Biochemist: How does the starting nanobody sit on its target, L-rhamnose mutarotase from the Terrabacteria group?

Target: MGFTMSKNVVVRKAYVLSLRDGALKEYVHWHQNIWPELLQKIKEEGIAEVSLYEAAPLIFLYSEIRDPDSWKRLWESEIHKRWGEEIMSPMMEYDADGLVISQELNEIWHLEN

Starting nanobody: EVQLVESGGGVVQPGRSLRLSCAASGFAISKYSMHWVRQAPGKGLEWIGNIFIKGFTVYNPSLKSLVTISRDDSTNTLYLQMNSLRAEDTAIYYCARGVFIFGPFRQYYFDYWGKGTLVTVSS

Co-folded model of the target and the binder:
């Protein structure tokens, strides 16, 4: 008989993305008014904590997720696609290929006290 | 049944203007982000720009001064206005319905395409 000894496997992920000029106020508003169905999906996919920090036009996202694919499953979900298309897309900066300018950040140091 | 049909292509002289149309059926264009993309002979696809659901437009920076995207929701038609045409603008022009996956997993694809309309810029 074995015991499951690990609960809440936590992976840290951080990202930076760029907002279009003048979009910060609307961006903040919508993150304070996230659709309830989207909030539920975020929880279901194992995203335990998310913080957003602004240094406009940059937004830094820090997260703690329960498995490496939590974000991918969220982004591919129908509710998140709707949120992206209807709410987020006009606020973002886009590159020459029409893709949202963003980057996954490398963790270079971590302290656990 | 979703369909997109481009029209308005043809042979034009350098320096002239041309407006392309894309008639959509099977969905309301006001409910999707709509895009123009082109492919020059022997080249890959080049994104031109899009119009978002709320009417905001974004353009490829290299083309921004030369193109304007608009739509008419009452006729379900997307437009591409092109000005000051150059030989390098010779391409097949497609309209496409976009699906955005927002986030650092930058995924962007078109779920329906038109058959394209050929624009040839030649003197």
């Amino acid at each position: 008989m074995g015991f499951t000894m690990s609960k809440n496997v936590v992976v840290r992920k951080a990202y930076v993305l760029s907002l279009r000029d003048g979009a910060l106020k609307e961006y903040v508003h919508w993150h304070q008014n996230i659709w309830p169905e989207l909030l539920q999906k975020i929880k279901e996919e194992g995203i335990a904590e998310v913080s957003l920090y602004e240094a406009a036009p940059l937004i830094f996202l820090y997260s703690e997720i329960r498995d490496p694919d939590s974000w991918k499953r969220l982004w591919e979900s129908e509710i998140h696609k709707r949120w992206g298309e209807e709410i987020m897309s006009p606020m973002m900066e886009y590159d020459a290929d029409g893709l949202v300018i963003s980057q996954e950040l490398n963790e270079i140091w971590h302290l656990e006290n | 049944e979703v369909q997109l049909v481009e029209s308005g292509g043809g042979v034009v002289q350098p320096g002239r203007s041309l407006r392309l149309s894309c008639a959509a059926s099977g969905f309301a264009i006001s409910k999707y982000s709509m895009h123009w993309v082109r492919q020059a002979p022997g080249k890959g696809l080049e994104w031109i720009g899009n119009i978002f659901i709320k009417g905001f437009t974004v353009y490829n920076p290299s083309l921004k001064s030369l193109v304007t995207i608009s739509r008419d929701d009452s006729t379900n038609t997307l437009y591409l206005q092109m000005n000051s045409l150059r030989a390098e603008d010779t391409a097949i022009y497609y309209c496409a319905r976009g699906v955005f996956i927002f986030g650092p997993f930058r995924q962007y694809y078109f779920d329906y395409w038109g058959k394209g309309t050929l624009v040839t810029v030649s003197s």

Structural biologist: Nothing here is assayed; every structure and effect on binding is a model's prediction. Numbering runs sequentially along each chain. The binder's CDR3 lays hydrophobic side chains against target Tyr15, Trp75 and Met92. CDR2 covers target Glu85, Ser89 and Tyr94, and the framework meets the target loop around Ala96.

Biochemist: What is the verdict on F52I with F102M?

Structural biologist: Predicted to be detrimental. Binder Phe52 rests on target Ser89 and Tyr94, and binder Phe102 on target His80, Gly84, Met88 and Met92. The variant cannot be placed reliably, so the cause is unclear. The starting design remains the parent, which only an improvement replaces.

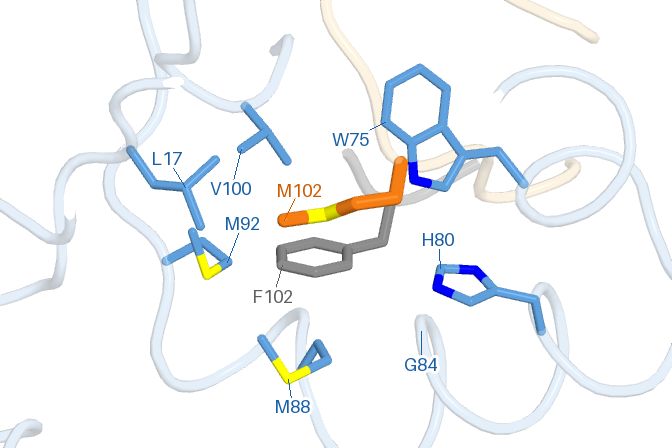
F102M near target His80, Met88 and Met92, with the old side chain gray, the new one orange and target residues blue. Each close-up shows one of several predicted models, with close polar atoms joined by dashes; the text follows the consensus of the predictions, so the two can differ.

Biochemist: If I101V and Y109K were made, would binding suffer?

Structural biologist: No, it is predicted to hold steady. The shorter valine loses target Trp75 and Lys81, and binder position 109 loses a faint touch on that lysine. New contacts from binder Phe52, Phe56 and Phe100 may compensate.

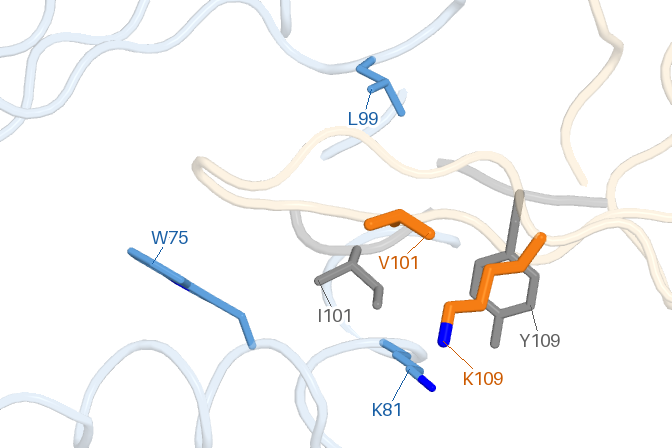
I101V and Y109K with target Trp75, Lys81 and Leu99.

Biochemist: Tighter or looser after S33T and G98A?

Structural biologist: Neither, in the model. Threonine hydrogen-bonds to target Glu85, replacing serine's backbone bond, while binder position 98 makes no steady contact either way. Binder Asn60 loses its bond to target Ala96.

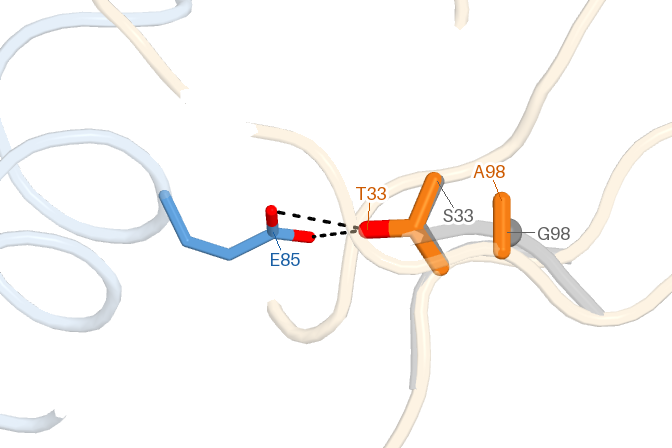
S33T and G98A with target Glu85, the old binder laid onto the new pose.

Biochemist: How do P104L and F105L fare?

Structural biologist: They are computed to be neutral. Binder Leu104 keeps proline's contacts with target Tyr15 and Trp75, and binder Leu105 keeps phenylalanine's with target Lys72 and Trp75. Aliphatic side chains apparently suffice here.

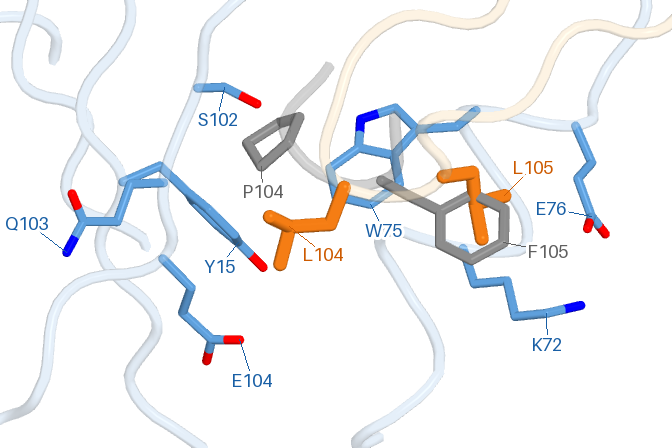
P104L and F105L with target Tyr15, Lys72 and Trp75.

Biochemist: Would binding suffer with F105L and Y108I?

Structural biologist: No, it is predicted to improve, and this becomes the parent. The leucine keeps target Trp75 but loses Lys72. The isoleucine retains tyrosine's contact with target Leu99 and adds Gly98, perhaps fitting that loop more closely. Binder Phe52 also gains target Glu85, and binder Phe100 target Tyr94. Neither edit earns sole credit.

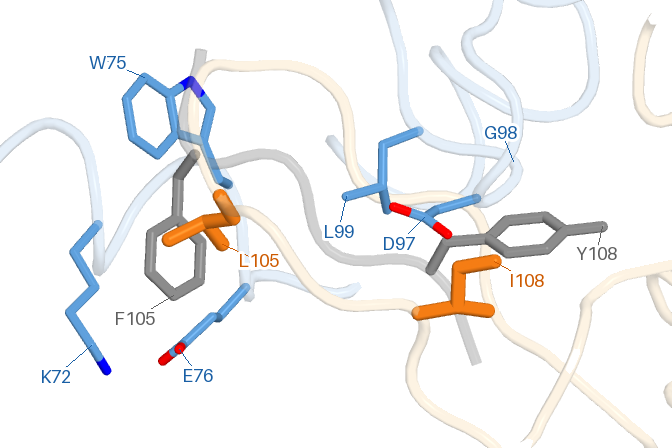
Y108I and F105L with target Trp75, Gly98 and Leu99.

Biochemist: Tighter or looser with F56K and P104N?

Structural biologist: Far looser, by prediction, with no dependable pose. In the parent, the phenylalanine lies against target Arg20, Ser89 and Pro90, and the proline against target Tyr15 and Trp75. Lysine might repel the arginine, and polar asparagine may suit the aromatic rings poorly.

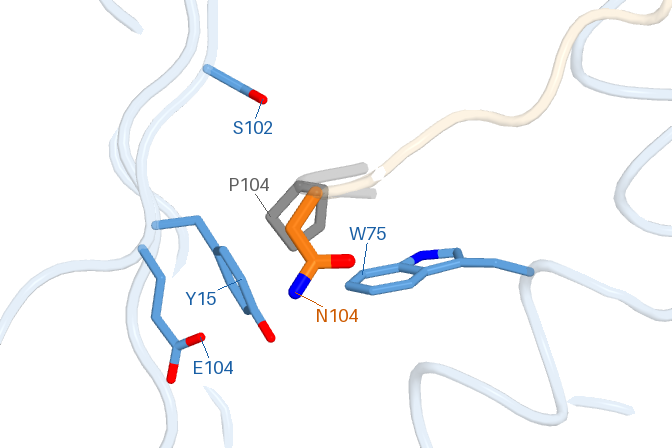
P104N with target Tyr15 and Trp75.

Biochemist: The verdict on R106M and Q107G?

Structural biologist: Strongly detrimental, the model says. The parent's arginine forms a salt bridge with target Asp95 and leans on target Leu99, which the glutamine grazes. Methionine removes a charge and glycine may slacken the loop, but the pose is too uncertain to establish either cause.

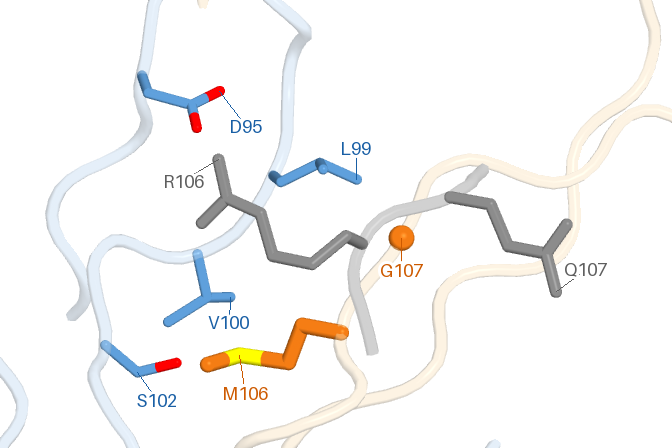
R106M and Q107G with target Asp95 and Leu99, the variant laid onto the parent's pose.

Biochemist: If I53Y and V99K were made, would binding suffer?

Structural biologist: Yes, it is expected to. Tyrosine keeps isoleucine's contact with target Glu85 and adds Glu86. Lysine keeps valine's with target Lys81 and adds a salt bridge to target Glu78. These apparent gains leave the decline unexplained.

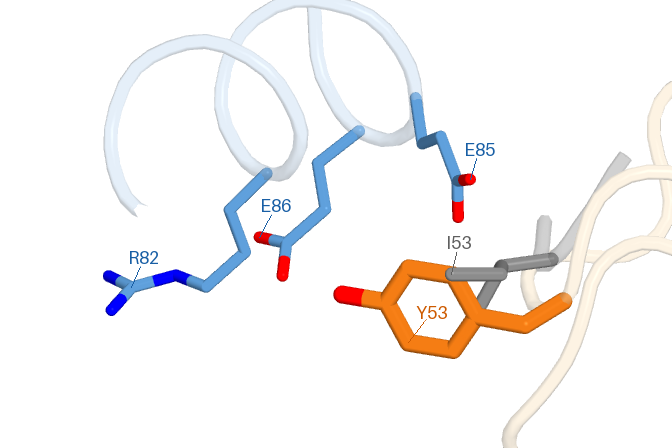
I53Y with target Arg82, Glu85 and Glu86.

Biochemist: Tighter or looser after V58L and Q107Y?

Structural biologist: Looser, as modelled. Leucine meets target Tyr94 as valine does, and the new tyrosine only brushes target Glu76 and Leu99. Binder Asn60 loses its packing against target Ala96, which may contribute.

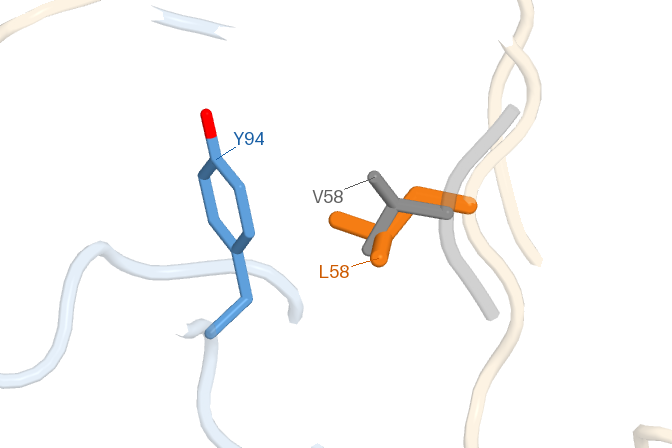
V58L with target Tyr94.

Biochemist: What is the verdict on F52L with F102M?

Structural biologist: Predicted neutral. Leucine gives up the ring's packing on target Glu85, Ser89 and Tyr94 for glancing contacts. Methionine trades target Val100 for Trp75, His80 and Met92, so its flexible, nonpolar chain may offset that loss.

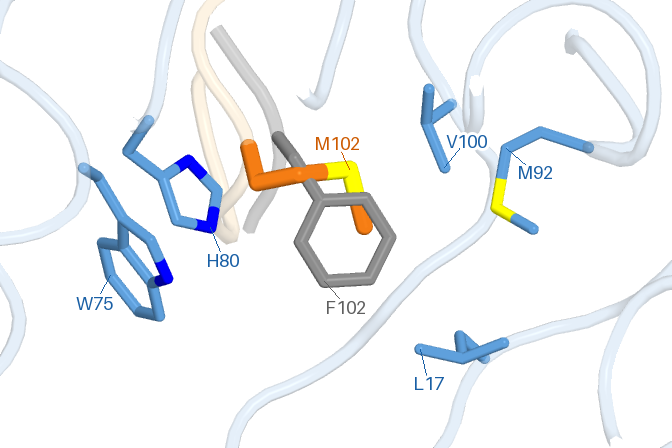
F102M with target Trp75, His80, Met92 and Val100.

Biochemist: Would S33N and Q107R hurt binding?

Structural biologist: Yes, in the prediction. Before and after, binder position 33 only skims target Glu85, and 107 target Leu99. Binder Phe52 loses its contact with that glutamate, but little else accounts for the result.

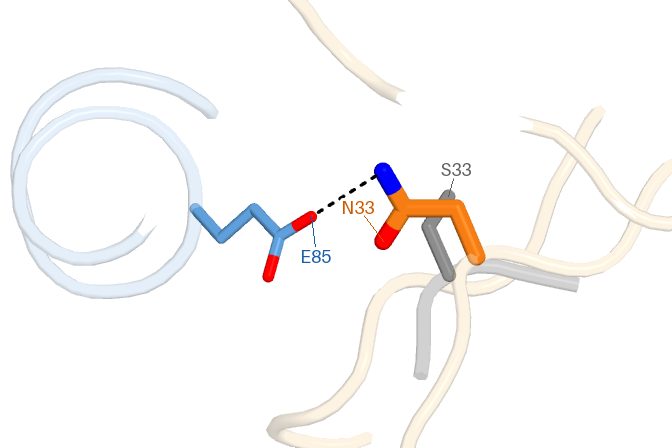
S33N with target Glu85.

Biochemist: Tighter or looser with S33N and F110Y?

Structural biologist: Predicted tighter, and both edits join the parent. The asparagine turns serine's faint touch into a hydrogen bond with target Glu85, a natural pairing of amide and carboxylate. Neither ring at binder position 110 steadily contacts the target. Since S33N makes no such bond alongside Q107R, its effect seems to depend on context.

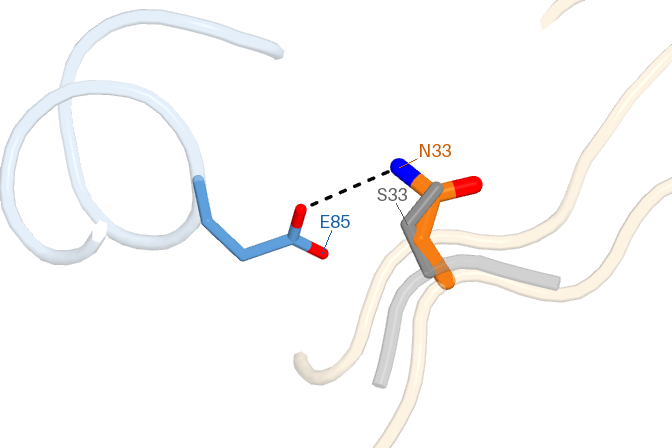
S33N with target Glu85.

Biochemist: How do V58I and R106K fare?

Structural biologist: Neutral, by computation. Isoleucine preserves valine's contact with target Tyr94. Lysine stays against target Leu99 and exchanges the salt bridge to target Asp95 for a hydrogen bond to the backbone of target Ser102. That bridge looks replaceable.

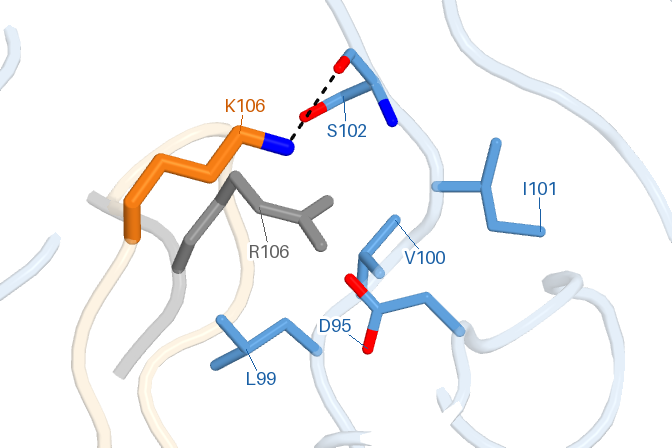
R106K with target Asp95, Leu99 and Ser102.

Biochemist: If I53N and P104V were made, would binding suffer?

Structural biologist: Yes, predicted binding weakens. Asparagine bonds to the backbone of target Glu86 but forfeits isoleucine's packing and backbone bond with target Glu85. Valine scarcely reaches target Tyr15 and Trp75, where proline nestles. Either loss could matter.

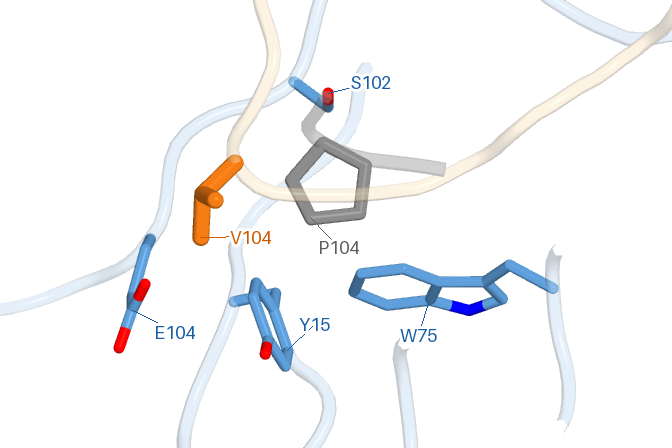
P104V with target Tyr15 and Trp75.

Biochemist: Tighter or looser after G98A and Q107K?

Structural biologist: Tighter in the model, making this the parent. Alanine, like glycine, has no steady target contact, and lysine, like glutamine, merely grazes target Leu99. Binder Phe100 gains target Glu85, yet binder Arg106 loses its salt bridge, and both it and binder Ile108 lose target Leu99. The contacts do not explain the gain.

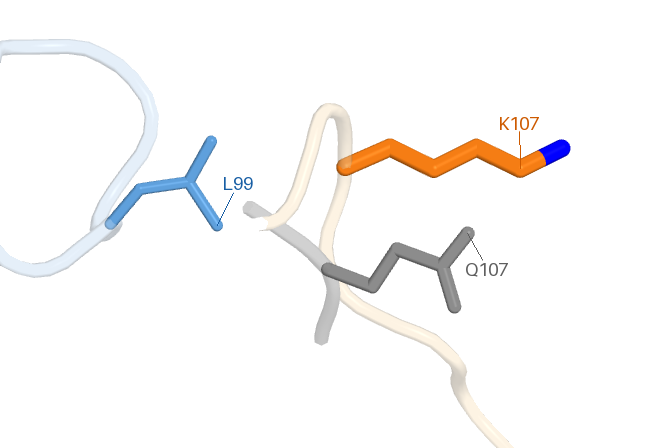
Q107K with target Leu99.

Biochemist: The verdict on P104A and I108L?

Structural biologist: Predicted detrimental. Alanine still meets target Tyr15 and Trp75, while binder position 108 shifts from target Gly98 to Leu99. Binder Phe102 and Leu105 gain contacts, but binder Phe100 loses target Gly84 and Glu85, suggesting a less favorable arrangement of CDR3.

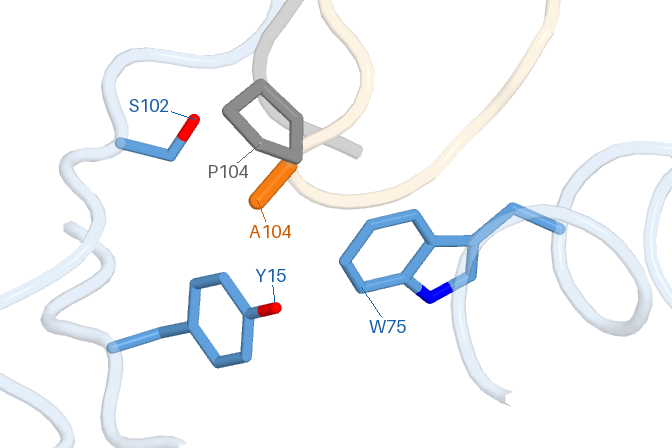
P104A with target Tyr15 and Trp75.

Biochemist: Which design comes out best overall?

Structural biologist: The one carrying S33N, G98A, F105L, Q107K, Y108I and F110Y. It is predicted to be far better than the start, with moderate confidence in its interface.

Final nanobody: EVQLVESGGGVVQPGRSLRLSCAASGFAISKYNMHWVRQAPGKGLEWIGNIFIKGFTVYNPSLKSLVTISRDDSTNTLYLQMNSLRAEDTAIYYCARAVFIFGPLRKIYYDYWGKGTLVTVSS

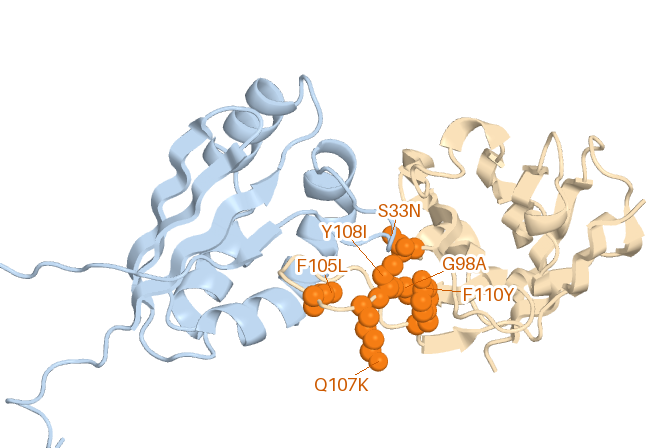
The final complex, with the target pale blue, the binder pale orange and side chains that differ from the start as orange spheres.

Biochemist: What does this target want from a binder?

Structural biologist: The predictions favor a hydrophobic CDR3. Binder Ile101 and Pro104 cover target Trp75, binder Phe102 sits among target Leu17, His80, Met88 and Met92, and binder Phe100 spans target Glu85 and Tyr94. In CDR2, nonpolar Phe52, Ile53, Phe56 and Val58 cover target Arg20 and the stretch from Glu85 to Tyr94, while framework Trp47, Asn60 and Pro61 hold the target's Ala96 loop.

The favored binder edits come in pairs: aliphatic Leu105 with Ile108, hydrogen-bonding Asn33 with Tyr110, and Ala98 with Lys107. Binder position 104 tolerates leucine, and 106 tolerates lysine.

The predictions discourage asparagine, valine or alanine at 104, tyrosine or asparagine at 53, lysine at 56 or 99, and methionine at 106 with glycine at 107, though each warning rests on paired edits. Nor do they reward salt bridges as such: one variant gains a bridge and declines, while another loses one and improves.